Our target was a DUF3572 domain-containing protein from Hyphomicrobiales: MKSGNRGVGRSAGAGHSEPPPSETALRALAFLTRDDERLARFFALTGVDPGDVRLLLGDHGFHLAVLDHLASDEALLLAFATAESLPPEAVGRARRALGGGED

Our starting design was an 84-residue minibinder: MSEEEREEMERRMRFLLLRIEIEILTLEVVLNLRMRKQPGLPKEKIEEARERIERLKRIKKEFKEAVKRGDYERAERLVKEAMA

Computed backbone of the complex, before any changes:
């Protein structure tokens, strides 16, 4: 029973076609800045102080907060994925990569 | 315009400037991250990102000048151009 090594995706998982998780989160933040209501709603719902964003741009917890915000709103997630030409699943993968390291 | 209307316009202008500033900072961090983590990144992609950042910085400067002159219609158009 070790036929689970059909390995069909191992070299295709080199990642050269999908951005790193932190890049995905920062592109999502930039996407939110393009719409007054989306950005204001992000700050209101997450409690992030807009004045702190410069200090938080390298913080993986902040990256996860941005991705969680998108994941909680399917219409926003799909709008982001379309605008950035990413599959919607890229957000979930980035969240898991960042959340798997949080503990 | 009334004092209340002027104060509200000033708050709106500060929020619009924040949007431009966040986008510039985010793109700069993303570019630096990609250059460090992806040494084979094509030079054309790096230059495209730098050109977008420089365009946003020019728009930010023009935005600040428009707000200083009270030309809020131009300031609004500049944000729309920045986010296009």
């Amino acid at each position: 029973m070790k036929s689970g090594n059909r390995g069909v995706g191992r070299s295709a998982g080199a990642g050269h076609s999908e951005p790193p998780p932190s890049e995905t989160a920062l592109r999502a933040l930039a996407f939110l800045t393009r719409d007054d209501e989306r950005l204001a709603r992000f700050f209101a719902l997450t409690g992030v102080d807009p004045g702190d964003v410069r200090l938080l741009l390298g913080d993986h917890g902040f990256h996860l907060a941005v991705l969680d915000h998108l994941a909680s709103d399917e219409a926003l997630l799909l709008a982001f994925a379309t605008a950035e030409s990413l599959p919607p699943e890229a957000v979930g993968r980035a969240r898991r990569a960042l959340g798997g390291g949080e503990d | 315009m009334s004092e209340e209307e002027r104060e509200e316009m000033e708050r709106r202008m500060r929020f619009l400037l924040l949007r431009i500033e966040i986008e510039i900072l985010t793109l700069e961090v993303v570019l630096n991250l990609r250059m460090r983590k992806q040494p084979g990144l094509p030079k054309e992609k790096i230059e495209e990102a730098r050109e977008r950042i420089e365009r946003l910085k020019r728009i930010k400067k023009e935005f600040k000048e428009a707000v200083k002159r009270g030309d809020y219609e131009r300031a609004e158009r500049l944000v729309k151009e920045a986010m296009a």

The site on the target was mostly helical. It offered a hydrophobic surface, including Leu26, Leu29, Ala30, Leu39, Phe43, Pro50 and Val53, alongside polar Thr33 and charged residues such as Glu23, Arg34, Asp36 and Arg54. The binder lay across it mainly through its first helix. Every structure and binding call here came from prediction, and none was measured. Each step mutated the best design so far, the incumbent, and was judged against it.

The first step combined R19A and E23W. Binder Arg19 had formed a salt bridge with target Asp36, touched Leu39 and hydrogen-bonded to the Thr33 backbone, while binder Glu23 had bonded with target Thr33 and Arg34. The predicted binding weakened relative to the start. No reliable pose emerged, and the loss could not be assigned to either mutation alone.

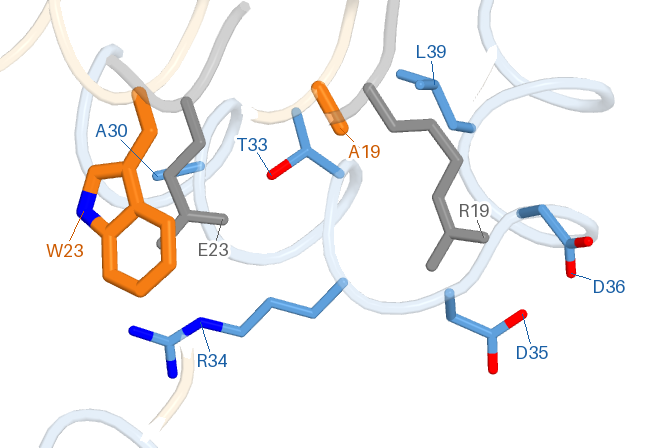
R19A and E23W are shown with old side chains in gray, new ones in orange, and target residues including Thr33, Arg34 and Asp36 in blue. These views use one predicted model apiece and draw its polar contacts as dashes; the text goes by what most predictions agree on, which may be fewer bonds.

Next came R12E, at a binder arginine that also paired with target Asp36. With this mutation applied, contact with the target was expected to weaken. The variant could not be placed confidently, plausibly because reversing the charge turned attraction into repulsion.

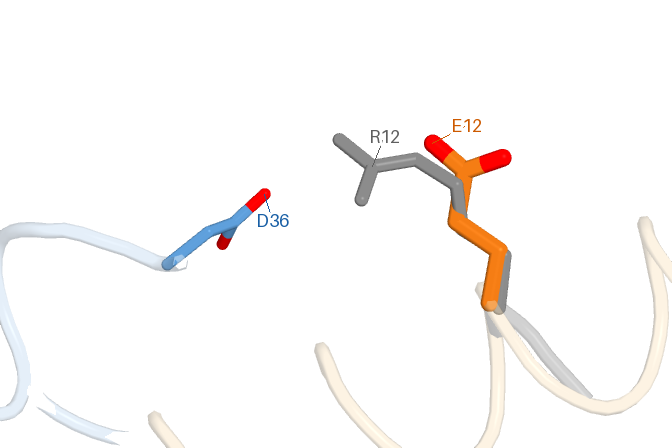
R12E is laid onto the incumbent's pose beside target Asp36.

F15N and R19Q then went in together. Binder Phe15 had rested on target Leu39 and Ala40, one helical turn from Arg19 and its bonds to Thr33 and Asp36. Introducing the pair was predicted to lower binding. The pose was uncertain, though two neutral amides would presumably replace neither a ring's packing nor an arginine's charge.

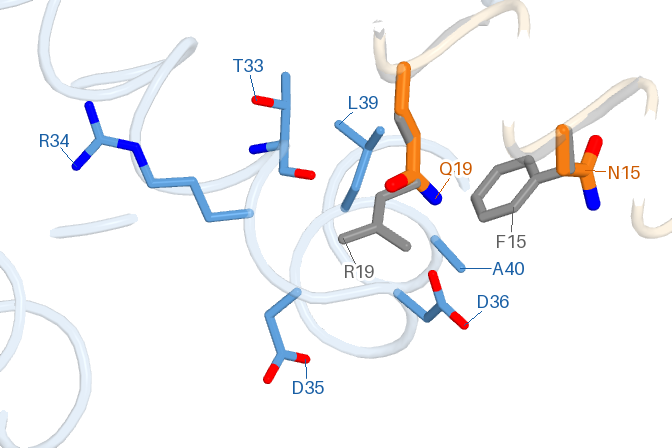
F15N and R19Q are laid onto the incumbent's pose near target Thr33, Asp36, Leu39 and Ala40.

F15V with R19I replaced the same two binder residues, which faced the target from Thr33 to Ala40. The computed binding fell far below the incumbent's. No dependable pose was found. These branched side chains were hydrophobic, but probably too short for the old contacts, and neither could form a salt bridge.

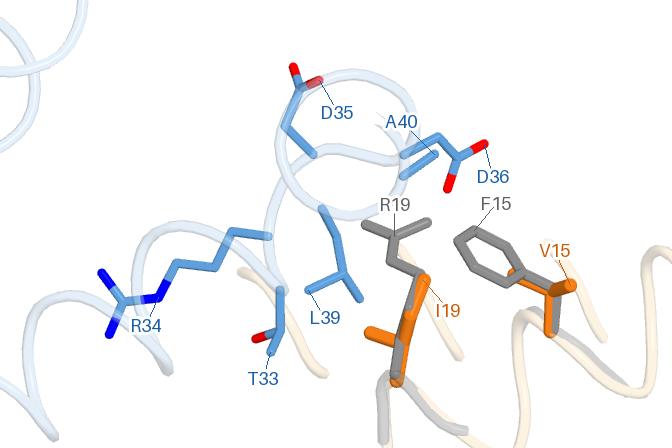
F15V and R19I are overlaid on the incumbent's pose by target Thr33, Asp36, Leu39 and Ala40.

Farther along the helix, V29T changed a binder valine that leaned on target Leu26. Here the interaction was expected to strengthen, and the variant became the incumbent. Thr29 still leaned on Leu26, so the contacts did not explain the gain. Perhaps a polar group suited a position partly open to water.

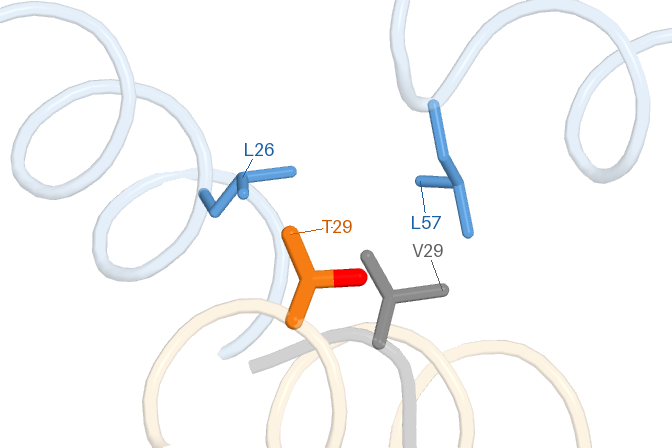
V29T appears with target Leu26 and Leu57.

The next step, R34N, replaced the binder's Arg34, which paired with target Glu23 but also lay near the like charge of target Arg27. The mutation was predicted to lower binding. Asn34 made no consistent contact, suggesting that the salt bridge had been worth more than any relief from repulsion.

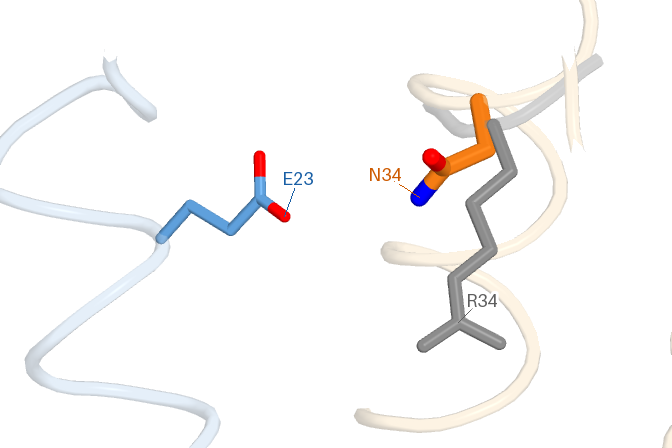
R34N is shown near target Glu23, with the old binder laid onto the new pose.

L18P changed a binder leucine nestled against target Phe43 and Pro50. Modelled binding weakened relative to the incumbent. Pro18 had no stable partner, and although some contacts appeared elsewhere, binder Arg12 lost its bridge to target Asp36. Proline lacks a backbone hydrogen-bond donor, so it may have distorted the helix as well as removing packing.

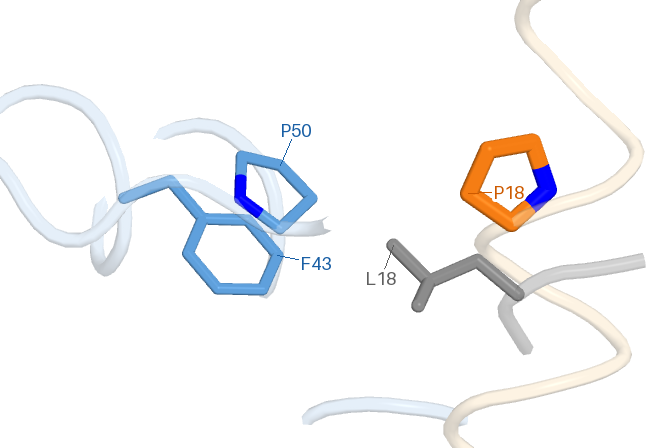
L18P appears with target Phe43 and Pro50.

R19Y then changed binder Arg19 alone, the partner of target Asp36 and the Thr33 backbone. With tyrosine there, the interaction was expected to weaken greatly. No convincing pose remained. Tyrosine had length and a hydroxyl, but apparently these could not stand in for arginine's positive charge and multiple hydrogen-bond donors.

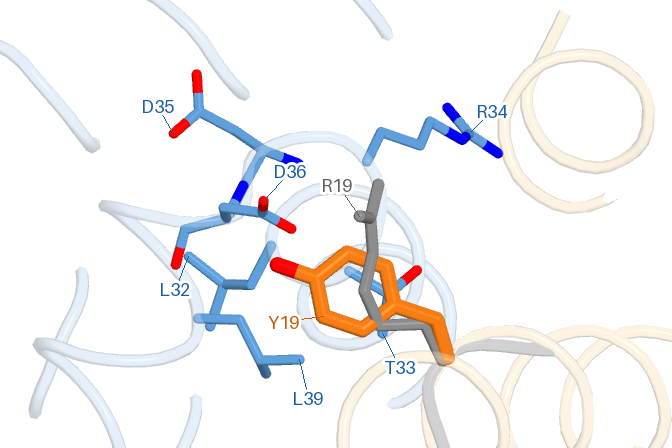
R19Y is laid onto the incumbent's pose among target residues including Thr33, Asp36 and Leu39.

R12Y made the same exchange at binder Arg12, the other partner of target Asp36. Introducing it lowered the predicted binding. Tyr12 only grazed Asp36, while binder Val30 picked up target Arg27. As with glutamate at this position, the missing salt bridge was the likely cost.

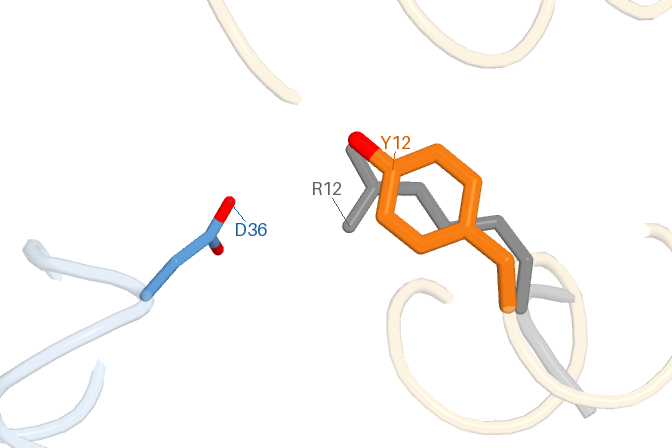
R12Y appears beside target Asp36.

E23L replaced binder Glu23, which had a hydrogen bond to target Thr33 and a salt bridge to target Arg34. The computed binding improved greatly, and this became the incumbent, with Thr29 retained. Leu23 settled against target Ala30, and binder Arg19 regained contact with target Leu39. Alanine's small nonpolar surface probably suited leucine, whereas glutamate may have paid more to shed water than its bonds returned.

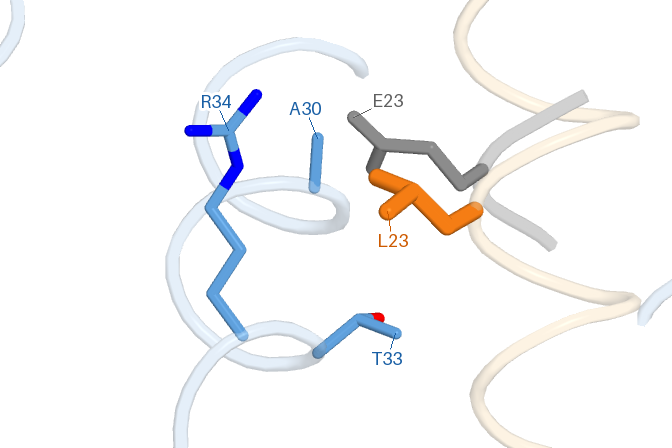
E23L appears with target Ala30, Thr33 and Arg34.

R19L followed. By now binder Arg19 bonded to the backbone of both target Thr33 and Arg34, paired with Asp36 and lay against Leu39. With leucine in its place, the hold on the target was expected to weaken sharply. The binder had no trustworthy placement, consistent with a hydrocarbon side chain being unable to sustain that polar network.

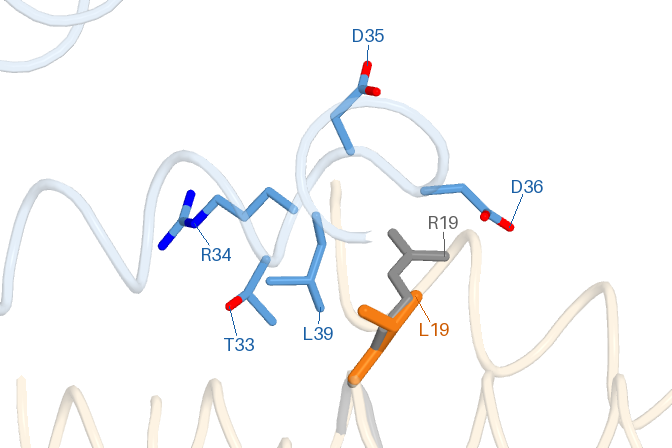
R19L is overlaid on the incumbent's pose near target Thr33, Arg34, Asp36 and Leu39.

R19E with V30A reversed that same arginine's charge and trimmed binder Val30, which had touched target Glu23 and Leu26. Together they were predicted to lower binding severely. The binder adopted a different pose, with Glu19 against target Leu26 and Ala30 lacking a steady contact. Repulsion from target Asp36 may have contributed, but the two mutations were not tried separately.

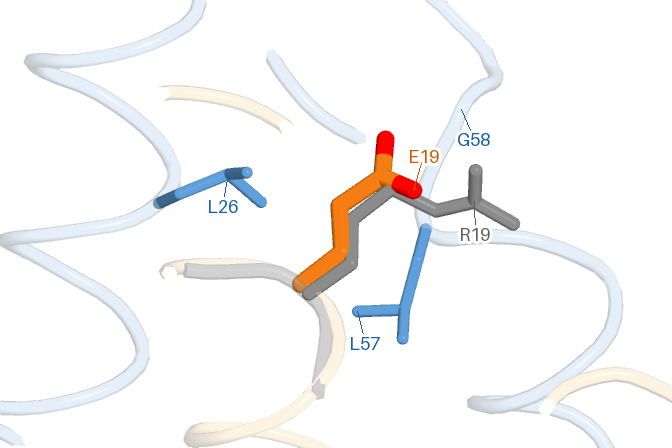
R19E is shown with target Leu26, Leu57 and Gly58, the old binder laid onto the new pose.

F15W and I22F enlarged two binder side chains. Phe15 had covered target Asp36, Leu39, Ala40 and Phe43, and Ile22 had met target Leu29, Thr33, Phe43 and Val53. Predicted binding was about unchanged, so the incumbent stayed. Trp15 kept its neighbours and added a hydrogen bond to Asp36, while Phe22 exchanged Leu29 and Thr33 for Leu39 and Pro50. The surface seemed to accept the extra bulk without net benefit.

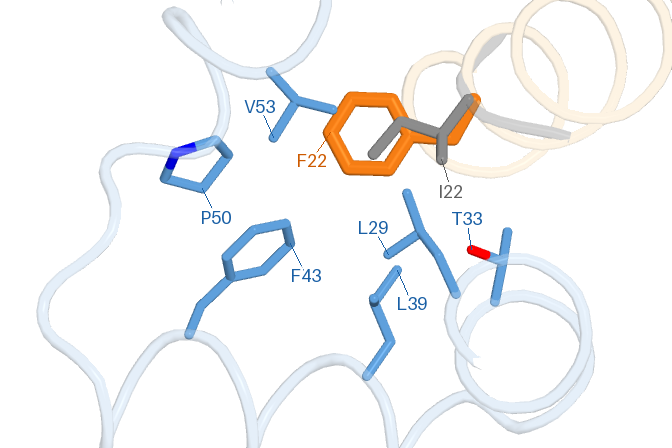
I22F appears with target Leu29, Thr33, Leu39, Phe43, Pro50 and Val53.

I22L reshaped that same binder isoleucine, amid target Leu29, Thr33, Phe43 and Val53. Binding was expected to persist at about the same level, and the mutation was not kept. Leu22 retained only Val53, while binder Leu23 gained target Arg34. Position 22 apparently tolerated several hydrophobic shapes.

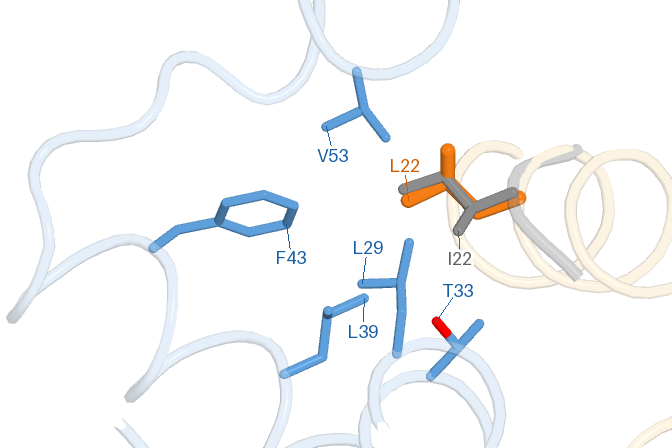
I22L appears with target Leu29, Thr33, Leu39, Phe43 and Val53.

I22L was then paired with L25G, which removed a binder side chain lying on target Arg54 and Leu57. Introducing both raised the predicted binding, and both were carried forward. Leu22 met target Leu29, Thr33, Leu39 and Val53, while Gly25 scarcely reached Leu57. Binder Glu21 gained a salt bridge with target Arg54, and binder Leu18 gained contact with Phe43. Since I22L alone had been neutral, the comparison pointed to L25G, at least alongside Leu22. Removing bulk may have let Arg54 reach Glu21.

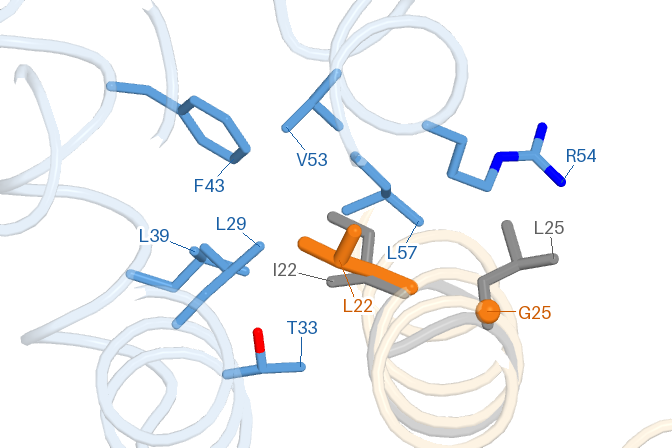
I22L and L25G appear among target residues including Leu29, Val53, Arg54 and Leu57.

T29N changed the binder threonine resting on target Leu26. The computed binding was essentially unchanged, and the incumbent stood. Asn29 kept that contact, binder Leu22 gained target Leu57, and binder Val30 lost target Glu23. Either small polar residue seemed to serve here.

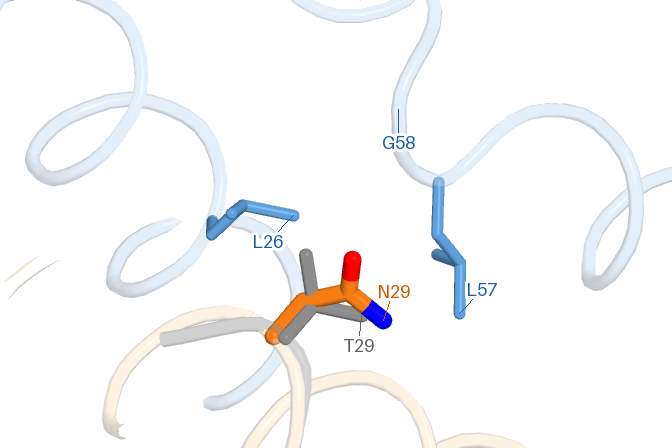
T29N appears with target Leu26, Leu57 and Gly58.

The best design in this series thus carried I22L, E23L, L25G and V29T. It ranked far above the start in predicted binding, with a confidently modelled interface, and its sequence was: MSEEEREEMERRMRFLLLRIELLIGTLETVLNLRMRKQPGLPKEKIEEARERIERLKRIKKEFKEAVKRGDYERAERLVKEAMA

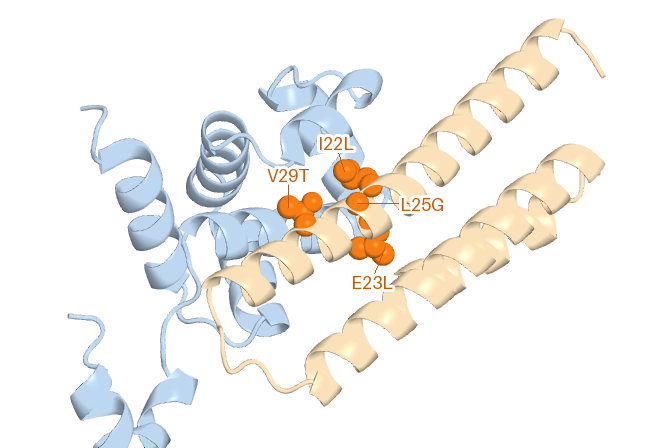
The whole final complex is shown with the target in pale blue, the binder in pale orange, and side chains that differ from the start as orange spheres.

So what did this target want from a binder? The predictions favored one helix with a hydrophobic middle and well-placed charges. Above all, they favored arginine at binder position 19, engaging target Asp36 and the backbone of Thr33 and Arg34, and every variant lacking it fared worse. They also favored binder Arg12 facing target Asp36, and binder Arg34 facing target Glu23.

Between those ends, the preferred binder had an aromatic ring at 15 over target Leu39, Ala40 and Phe43, leucine at 18 against Phe43 and Pro50, and a hydrophobic residue at 22 against Val53. At binder position 23, leucine on target Ala30 was strongly preferred to glutamate, despite the salt bridge given up. Glycine at 25 did well alongside Leu22, possibly by making room for binder Glu21 to pair with target Arg54, and a small polar residue suited 29. The things to avoid, by these predictions, were acidic side chains facing target Asp36, proline within the binding helix, and the loss of the arginines that paired with the target's acids.